Q: The target is a bacterial ferritin-like diiron domain-containing protein, with this sequence: MSIFGVTKGTELEKEIDGYCKGEEQGAGMYAALACLAKERGLHEVSDVLMEVAKDEIRHSGIYAVLNGHANEDIFELLRKIAPIESAGVEKLNEFAKRVRDLGLEEAANQIEAAASDEGRHGELLKDLVLKFS

The starting minibinder has this sequence: SVREDVEEILEDAPFMGPRAIALRVYNLLNVNGVPDDPDLLDLADDAVEKLIAASSSGDEADWEAARDAAREFRDDLIEERDRRRAARGEPSD

A: All structures and binding outcomes here are computational predictions, not experimental measurements.

Q: What is the net effect on binding when the starting binder receives p.Leu23Ser and p.Leu41Phe?

A: A predicted net loss. Leu23, on binder helix 2, rests against the target's Leu77 and Ile81, while Leu41, on helix 3, only grazes the target's Glu76 and Lys80. Small, polar serine plausibly gives up that hydrophobic packing, but the variant cannot be placed reliably on the target, and the two effects are not separated. The start remains the current lead.

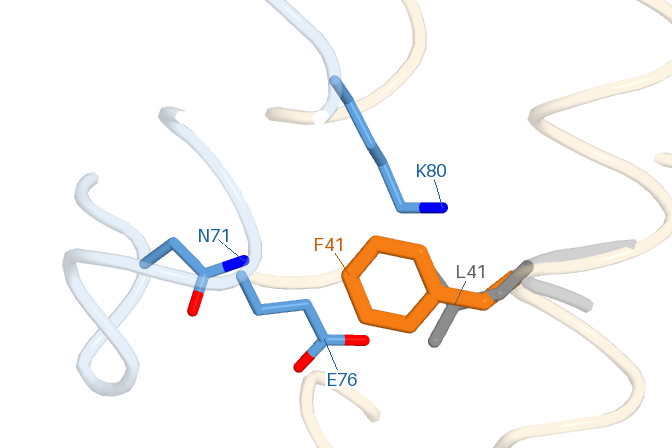
The p.Leu41Phe replacement near target Asn71, Glu76 and Lys80, with the old side chain gray, the new one orange and target residues blue. Throughout, dashed lines are the polar contacts of just the one model drawn; the text counts only contacts that most of the models share.

Q: If the binder carried p.Met16Gln, p.Ala22Met and p.Tyr26Phe, would binding get stronger?

A: No, it is predicted to weaken. Originally, the binder's Met16 backbone hydrogen-bonds to target Lys91, Ala22 brushes target Ile81 and Ile84, and Tyr26 lies against target Leu77 and Lys80. Methionine might crowd the space alanine occupies, but without a dependable model of this complex, that is a guess.

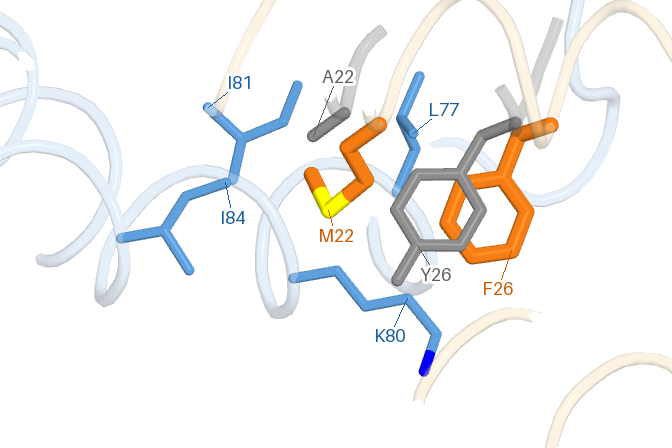
The p.Ala22Met and p.Tyr26Phe replacements, with target Leu77, Lys80, Ile81 and Ile84.

Q: Should the combination of p.Ala22Leu, p.Val31Leu and p.Ile52Glu be avoided?

A: Yes, predicted binding drops. In the current lead, Val31 meets target His69 and Ile52 covers target Ile84. Glutamate would bring a charge to that hydrophobic spot, and both leucines add bulk to helix 2. Either could hurt, though how this design sits on the target is uncertain.

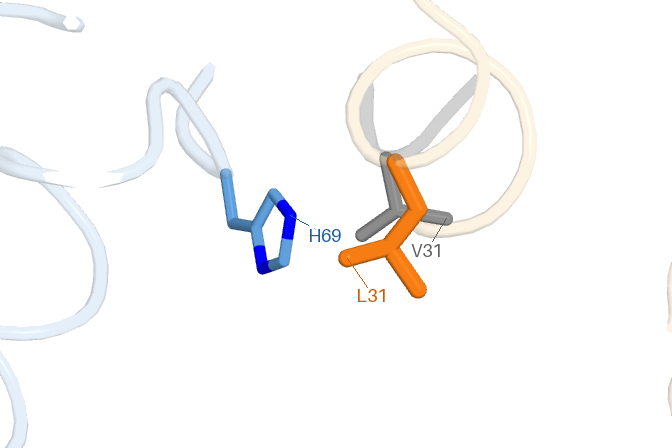
The p.Val31Leu replacement beside target His69, with the variant laid onto the earlier design's pose.

Q: Are p.Pro14Ala, p.Asn30Ser and p.Leu41Tyr likely to hurt the interaction?

A: No, it is expected to stay about the same. Binder Asn30 touches target His69, Ala70 and Asn71; the shorter serine keeps Ala70 and hydrogen-bonds to the Asn71 backbone. Binder Tyr41 hydrogen-bonds to target Asn71 and leans on Glu76 and Lys80, while loop position 14 stays peripheral. Gains and losses may cancel, and none of these replacements is kept.

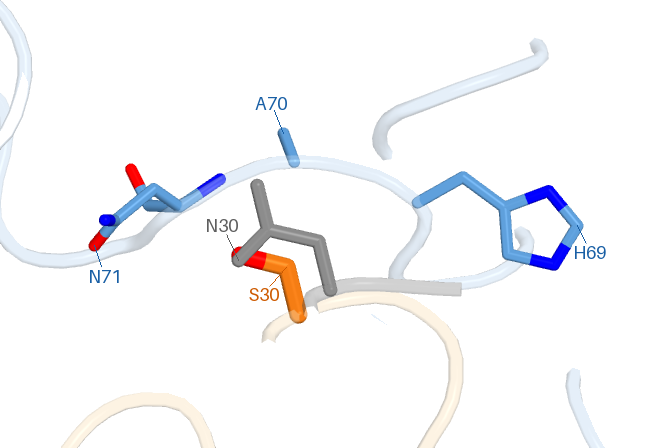
The p.Asn30Ser replacement, with target His69, Ala70 and Asn71.

Q: What is the net effect of p.Arg19Met with p.Leu41Ile?

A: Essentially none is predicted. Binder Arg19 forms a salt bridge with target Glu118. Methionine loses it, but stays against target Ile81 and hydrogen-bonds through its backbone to target Glu85. Binder Ile41 hardly reaches the target. The binder shifts, making some contacts and breaking others, which may offset the missing charge pair. The current lead is unchanged.

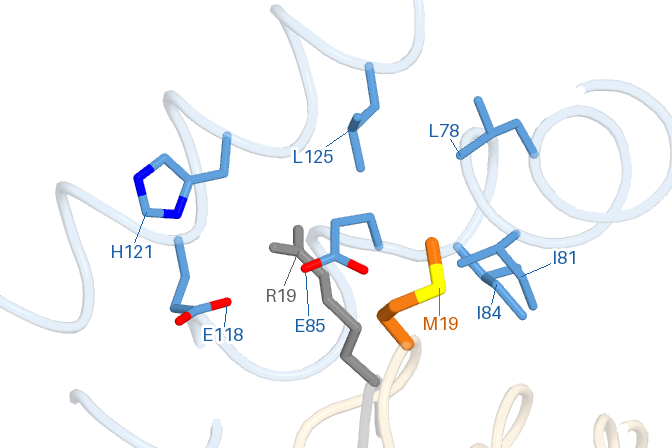
The p.Arg19Met replacement among target residues including Ile81, Glu85 and Glu118.

Q: Would binding get stronger with p.Val31Asp and p.Leu41Asp?

A: Yes, it is predicted to strengthen, and this design becomes the current lead. Binder Asp31 trades packing against target His69 for a hydrogen bond, and its backbone bonds to target Lys8. Binder Arg19 gains a salt bridge with target Glu85, though it loses contact with Ile81. Binder Asp41 sits near the target's like-charged Glu76, normally an unfavorable arrangement, so its contacts suggest no benefit. This design alone cannot show which replacement helps.

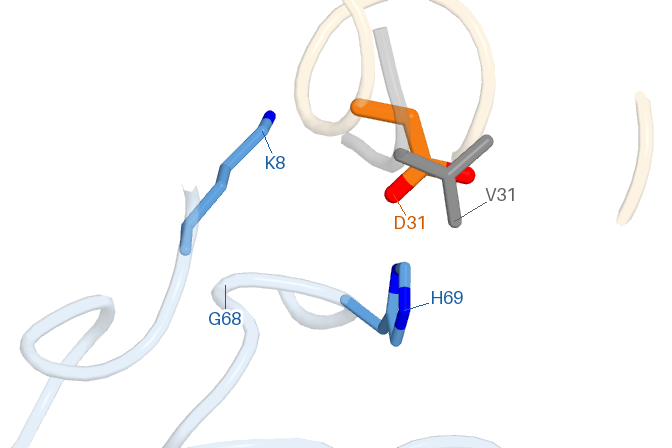
The p.Val31Asp replacement, with target Lys8, Gly68 and His69.

Q: Should p.Pro18Thr with p.Asn27Tyr be avoided?

A: Not necessarily; the pair is neutral in the predictions and is not carried forward. Binder Pro18 sits against target Ala87 and Gly88; threonine keeps Gly88 and hydrogen-bonds to the target's Ile84 backbone. Binder Asn27 only skims target His69, whereas tyrosine reaches target Leu77. Meanwhile, binder Asn30 loses its packing with target Ala70 and Asn71, perhaps cancelling any gain.

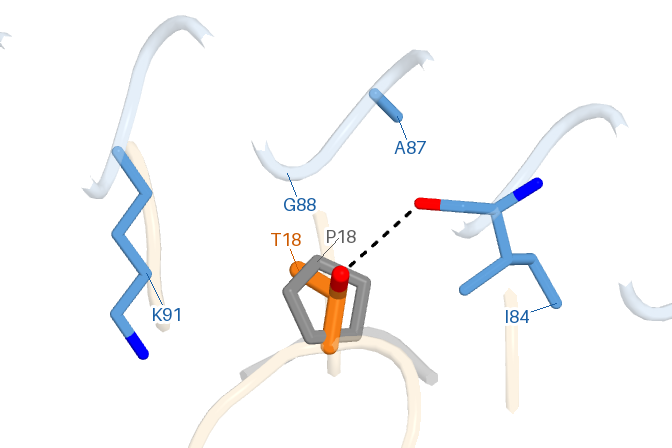
The p.Pro18Thr replacement, with target Ile84, Ala87, Gly88 and Lys91.

Q: Is p.Gly17Leu likely to hurt the interaction?

A: No, it is predicted to help greatly. Gly17, in the binder loop before helix 2, makes no lasting contact with the target. Leucine settles against the target's Lys91 and Leu92. The likely benefit is added hydrophobic burial, since both the target leucine and the carbon stretch of the lysine offer nonpolar surface. This design becomes the current lead.

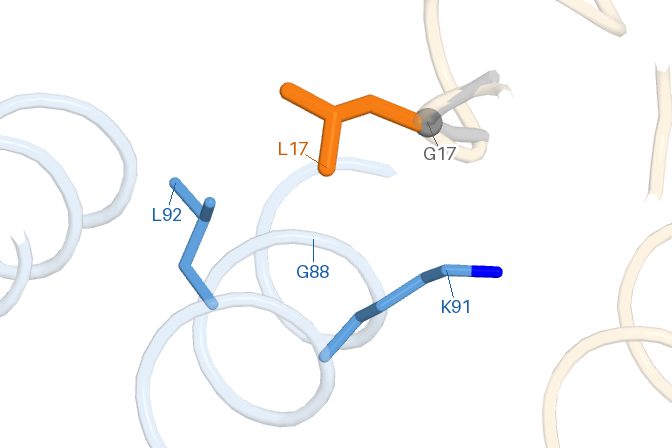
The p.Gly17Leu replacement, with target Gly88, Lys91 and Leu92.

Q: What is the net effect of p.Asp31Val, which restores the starting residue?

A: No net effect is predicted, so Asp31 stays. The binder's aspartate hydrogen-bonds to target His69, valine packs against it, and either seems adequate. This suggests that the earlier gain from two aspartates owes more to binder Asp41, although the contacts do not explain why.

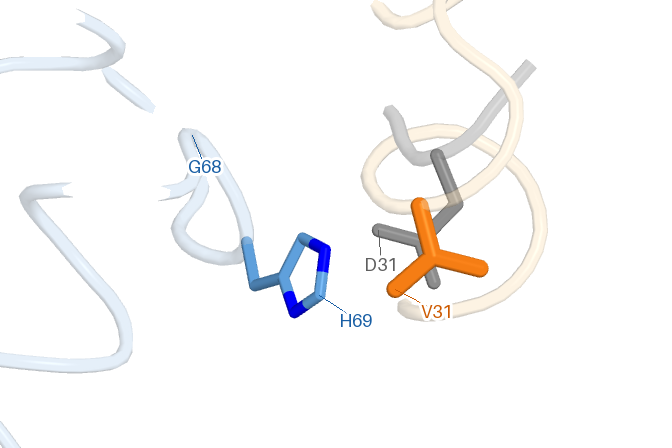
The p.Asp31Val replacement, with target Gly68 and His69.

Q: If the binder carried p.Pro14Val and p.Ile52Tyr, would it bind more strongly?

A: No, modelled binding weakens instead. Binder position 14 only grazes target Lys91 with either side chain. On helix 3, Ile52 covers target Ile84, but the larger tyrosine lies against target Ala87 instead. Losing the fit between the two isoleucines is a plausible cause, though the replacements are not assessed separately.

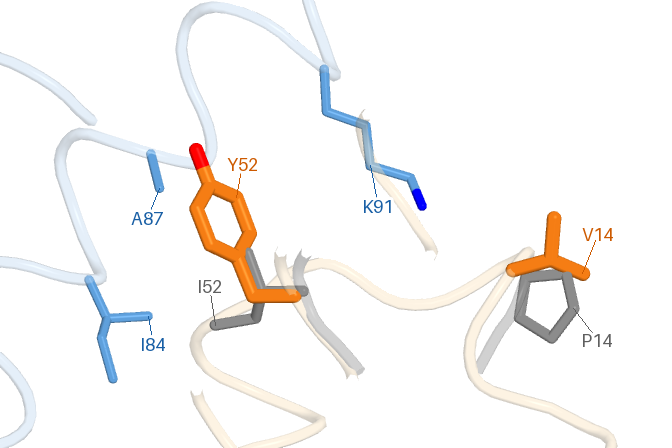
The p.Ile52Tyr and p.Pro14Val replacements, with target Ile84, Ala87 and Lys91.

Q: Should p.Gly33Asp be avoided?

A: Not necessarily; its computed effect is neutral. Gly33, in a binder loop, has no consistent partner, and aspartate adds a salt bridge to target Lys8. Such a pair may gain little because both charges already interact well with water. The current lead keeps its glycine.

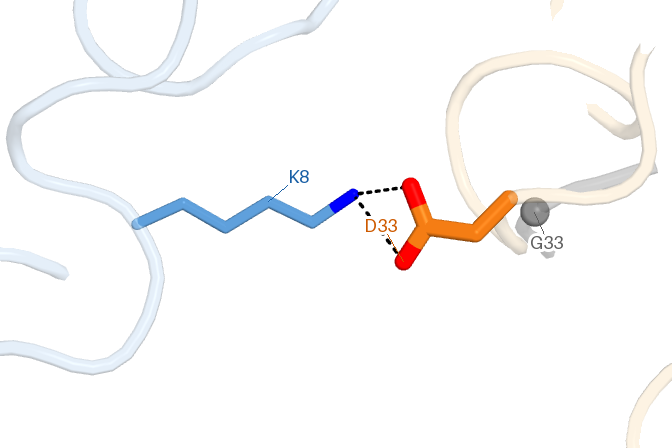
The p.Gly33Asp replacement beside target Lys8.

Q: Are p.Asn30Thr, p.Asp31Val and p.Ser55Gly likely to hurt?

A: No, they are predicted to help, and all three enter the current lead. Where binder Asn30 touches target Asn71, threonine nestles against target Phe4 and Ala70 and hydrogen-bonds to the Ala70 backbone, a setting that suits its methyl and hydroxyl groups. Binder Val31 packs against target His69 and bonds through its backbone to target Lys8. Binder Gly55 gives up serine's hydrogen bond to target Lys91, but the binder's Met16 backbone gains one there, and its Asn27 engages target His69. Since valine alone is neutral, the gain probably needs at least one of the other replacements.

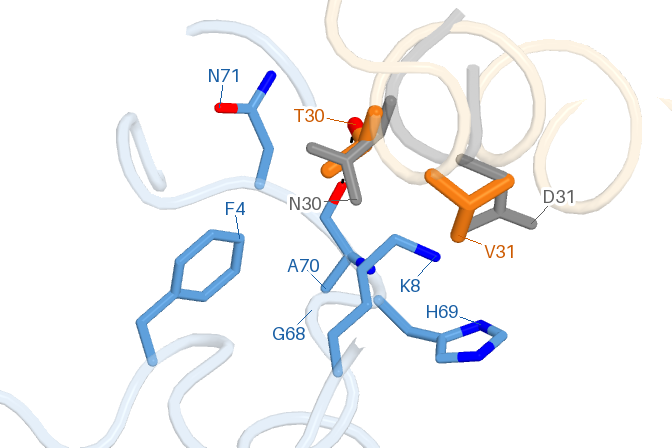
The p.Asn30Thr and p.Asp31Val replacements, with target Phe4, Lys8, His69, Ala70 and Asn71.

Q: What is the net effect of p.Leu17Met, p.Asn27Met and p.Asp41Arg?

A: A net loss in predicted binding. Binder Met17 keeps target Leu92 and reaches Gly88 and Glu118, but leaves Lys91. Binder Met27 still touches target His69, yet lacks asparagine's hydrogen bonds to it and to the Ala70 backbone. Hydrogen bonds from binder Met16, Thr30 and Val31 also disappear. Binder Arg41 forms a salt bridge with target Glu76, but matching that charge does not rescue the combination.

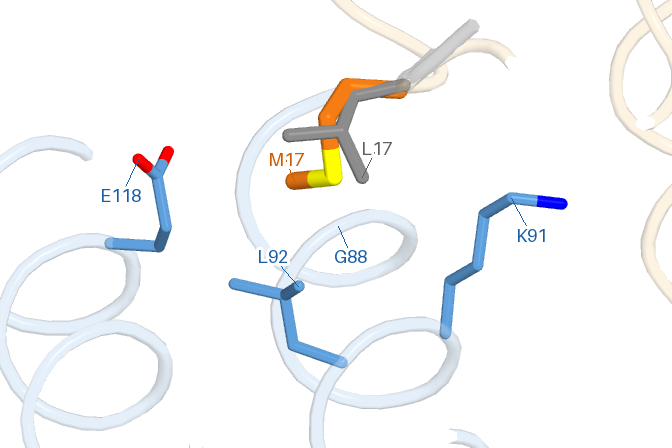
The p.Leu17Met replacement, with target Gly88, Lys91, Leu92 and Glu118.

Q: Would p.Ala13Glu, p.Tyr26Phe and p.Asp45Ile make binding stronger?

A: No, it is predicted to become far weaker. Isoleucine removes the salt bridge between binder Asp45 and target Lys80. Binder Phe26 retains target Leu77 and Lys80 but lacks tyrosine's contact with Ile81, and neighboring binder Asn27 lets go of target His69 and Ala70. Position 13, on binder helix 1, stays marginal. The losses may add up, but their shares are unknown.

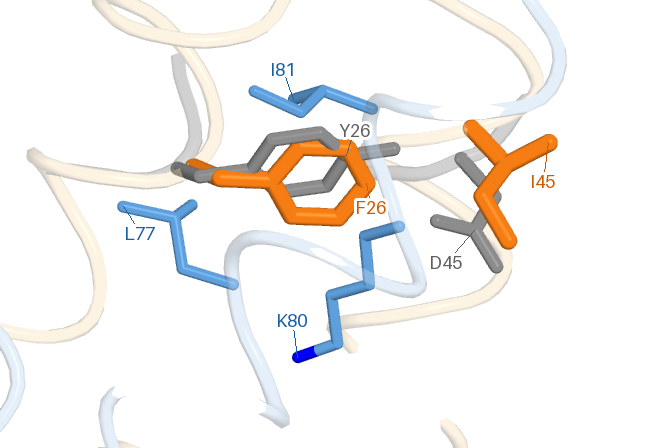
The p.Tyr26Phe and p.Asp45Ile replacements, with target Leu77, Lys80 and Ile81.

Q: Should p.Arg19Phe with p.Tyr26Glu be avoided?

A: Yes, computed binding drops. Binder Phe19 lies against target Glu85 and Glu118 but cannot form arginine's salt bridges with them. Binder Glu26 gains a salt bridge to target Lys80. Both positions lose target Ile81, while binder Leu17 and Ile52 slip off target Lys91 and Ile84, respectively. The design appears to sacrifice both packing and charge pairing.

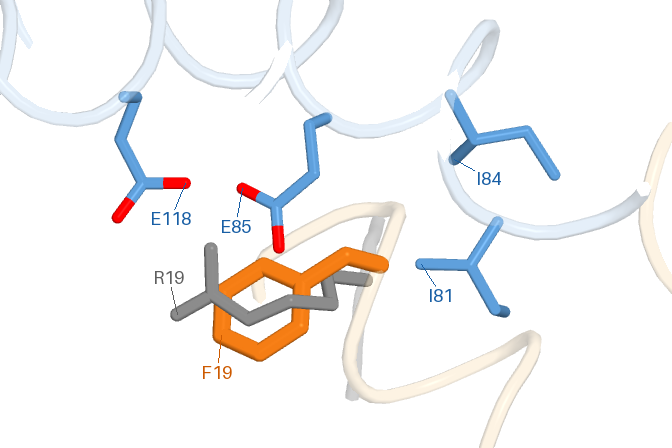
The p.Arg19Phe replacement, with target Ile81, Ile84, Glu85 and Glu118.

Q: Is p.Tyr26Glu alone likely to hurt the interaction?

A: Yes, it is predicted to hurt, so the current lead stands. Glutamate still touches target Leu77 and Lys80 and pairs with the lysine's charge, but loses target Ile81. This largely nonpolar patch seems to prefer tyrosine's broad ring to another salt bridge. The replacement could also account for the previous design's decline, leaving the effect of binder Phe19 unresolved.

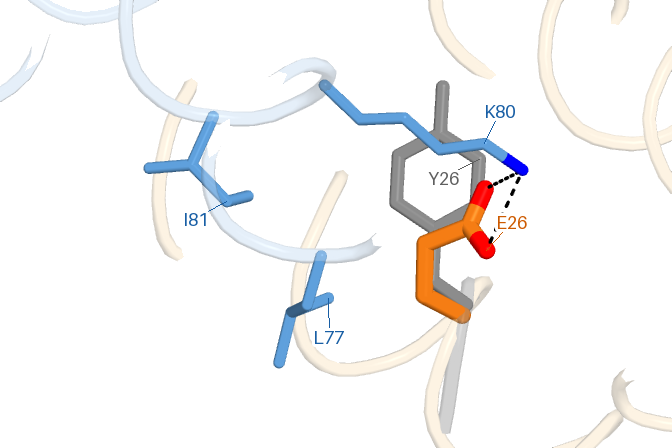
The p.Tyr26Glu replacement, with target Leu77, Lys80 and Ile81.

Q: Which design is best overall?

A: The one carrying p.Gly17Leu, p.Asn30Thr, p.Leu41Asp and p.Ser55Gly, with position 31 back at its original valine. It is predicted to bind far better than the start, and its interface is modelled with confidence. Its sequence is: SVREDVEEILEDAPFMLPRAIALRVYNLLTVNGVPDDPDLDDLADDAVEKLIAAGSSGDEADWEAARDAAREFRDDLIEERDRRRAARGEPSD

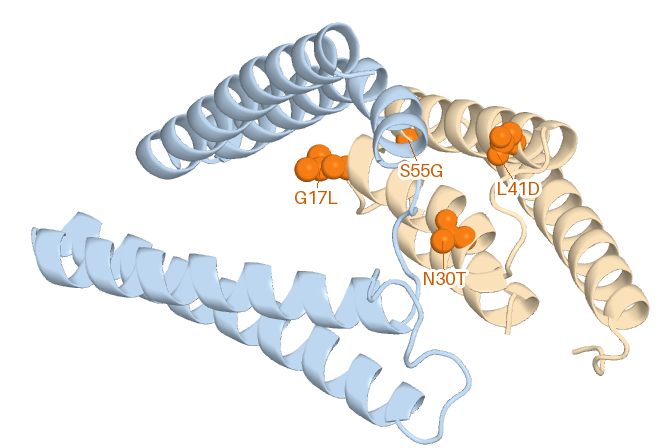
The whole final complex, with the target pale blue, the binder pale orange and side chains that differ from the start as orange spheres.

Q: What does this target want from a binder?

A: The predictions favor hydrophobic coverage bordered by polar contacts. The clearest gain is leucine at binder position 17, against target Lys91 and Leu92. Binder Leu23 and Tyr26 cover target Leu77 and Ile81, and binder Ile52 covers target Ile84. Around them, the best design pairs its Arg19 with target Glu85 and Glu118, and its Asp45 with target Lys80. Compact hydrogen-bonding residues, binder Asn27 and Thr30, suit the target's His69 and Ala70 loop, while binder position 31 accepts valine or aspartate. Binder Asp41 appears favored, for unclear reasons.

The predictions argue against glutamate at binder position 26. Less certainly, because those replacements come in groups, they disfavor serine at 23, bulky residues at 22, isoleucine at 45, and glutamate or tyrosine at 52. An extra salt bridge does not by itself ensure better predicted binding, especially when it costs hydrophobic packing.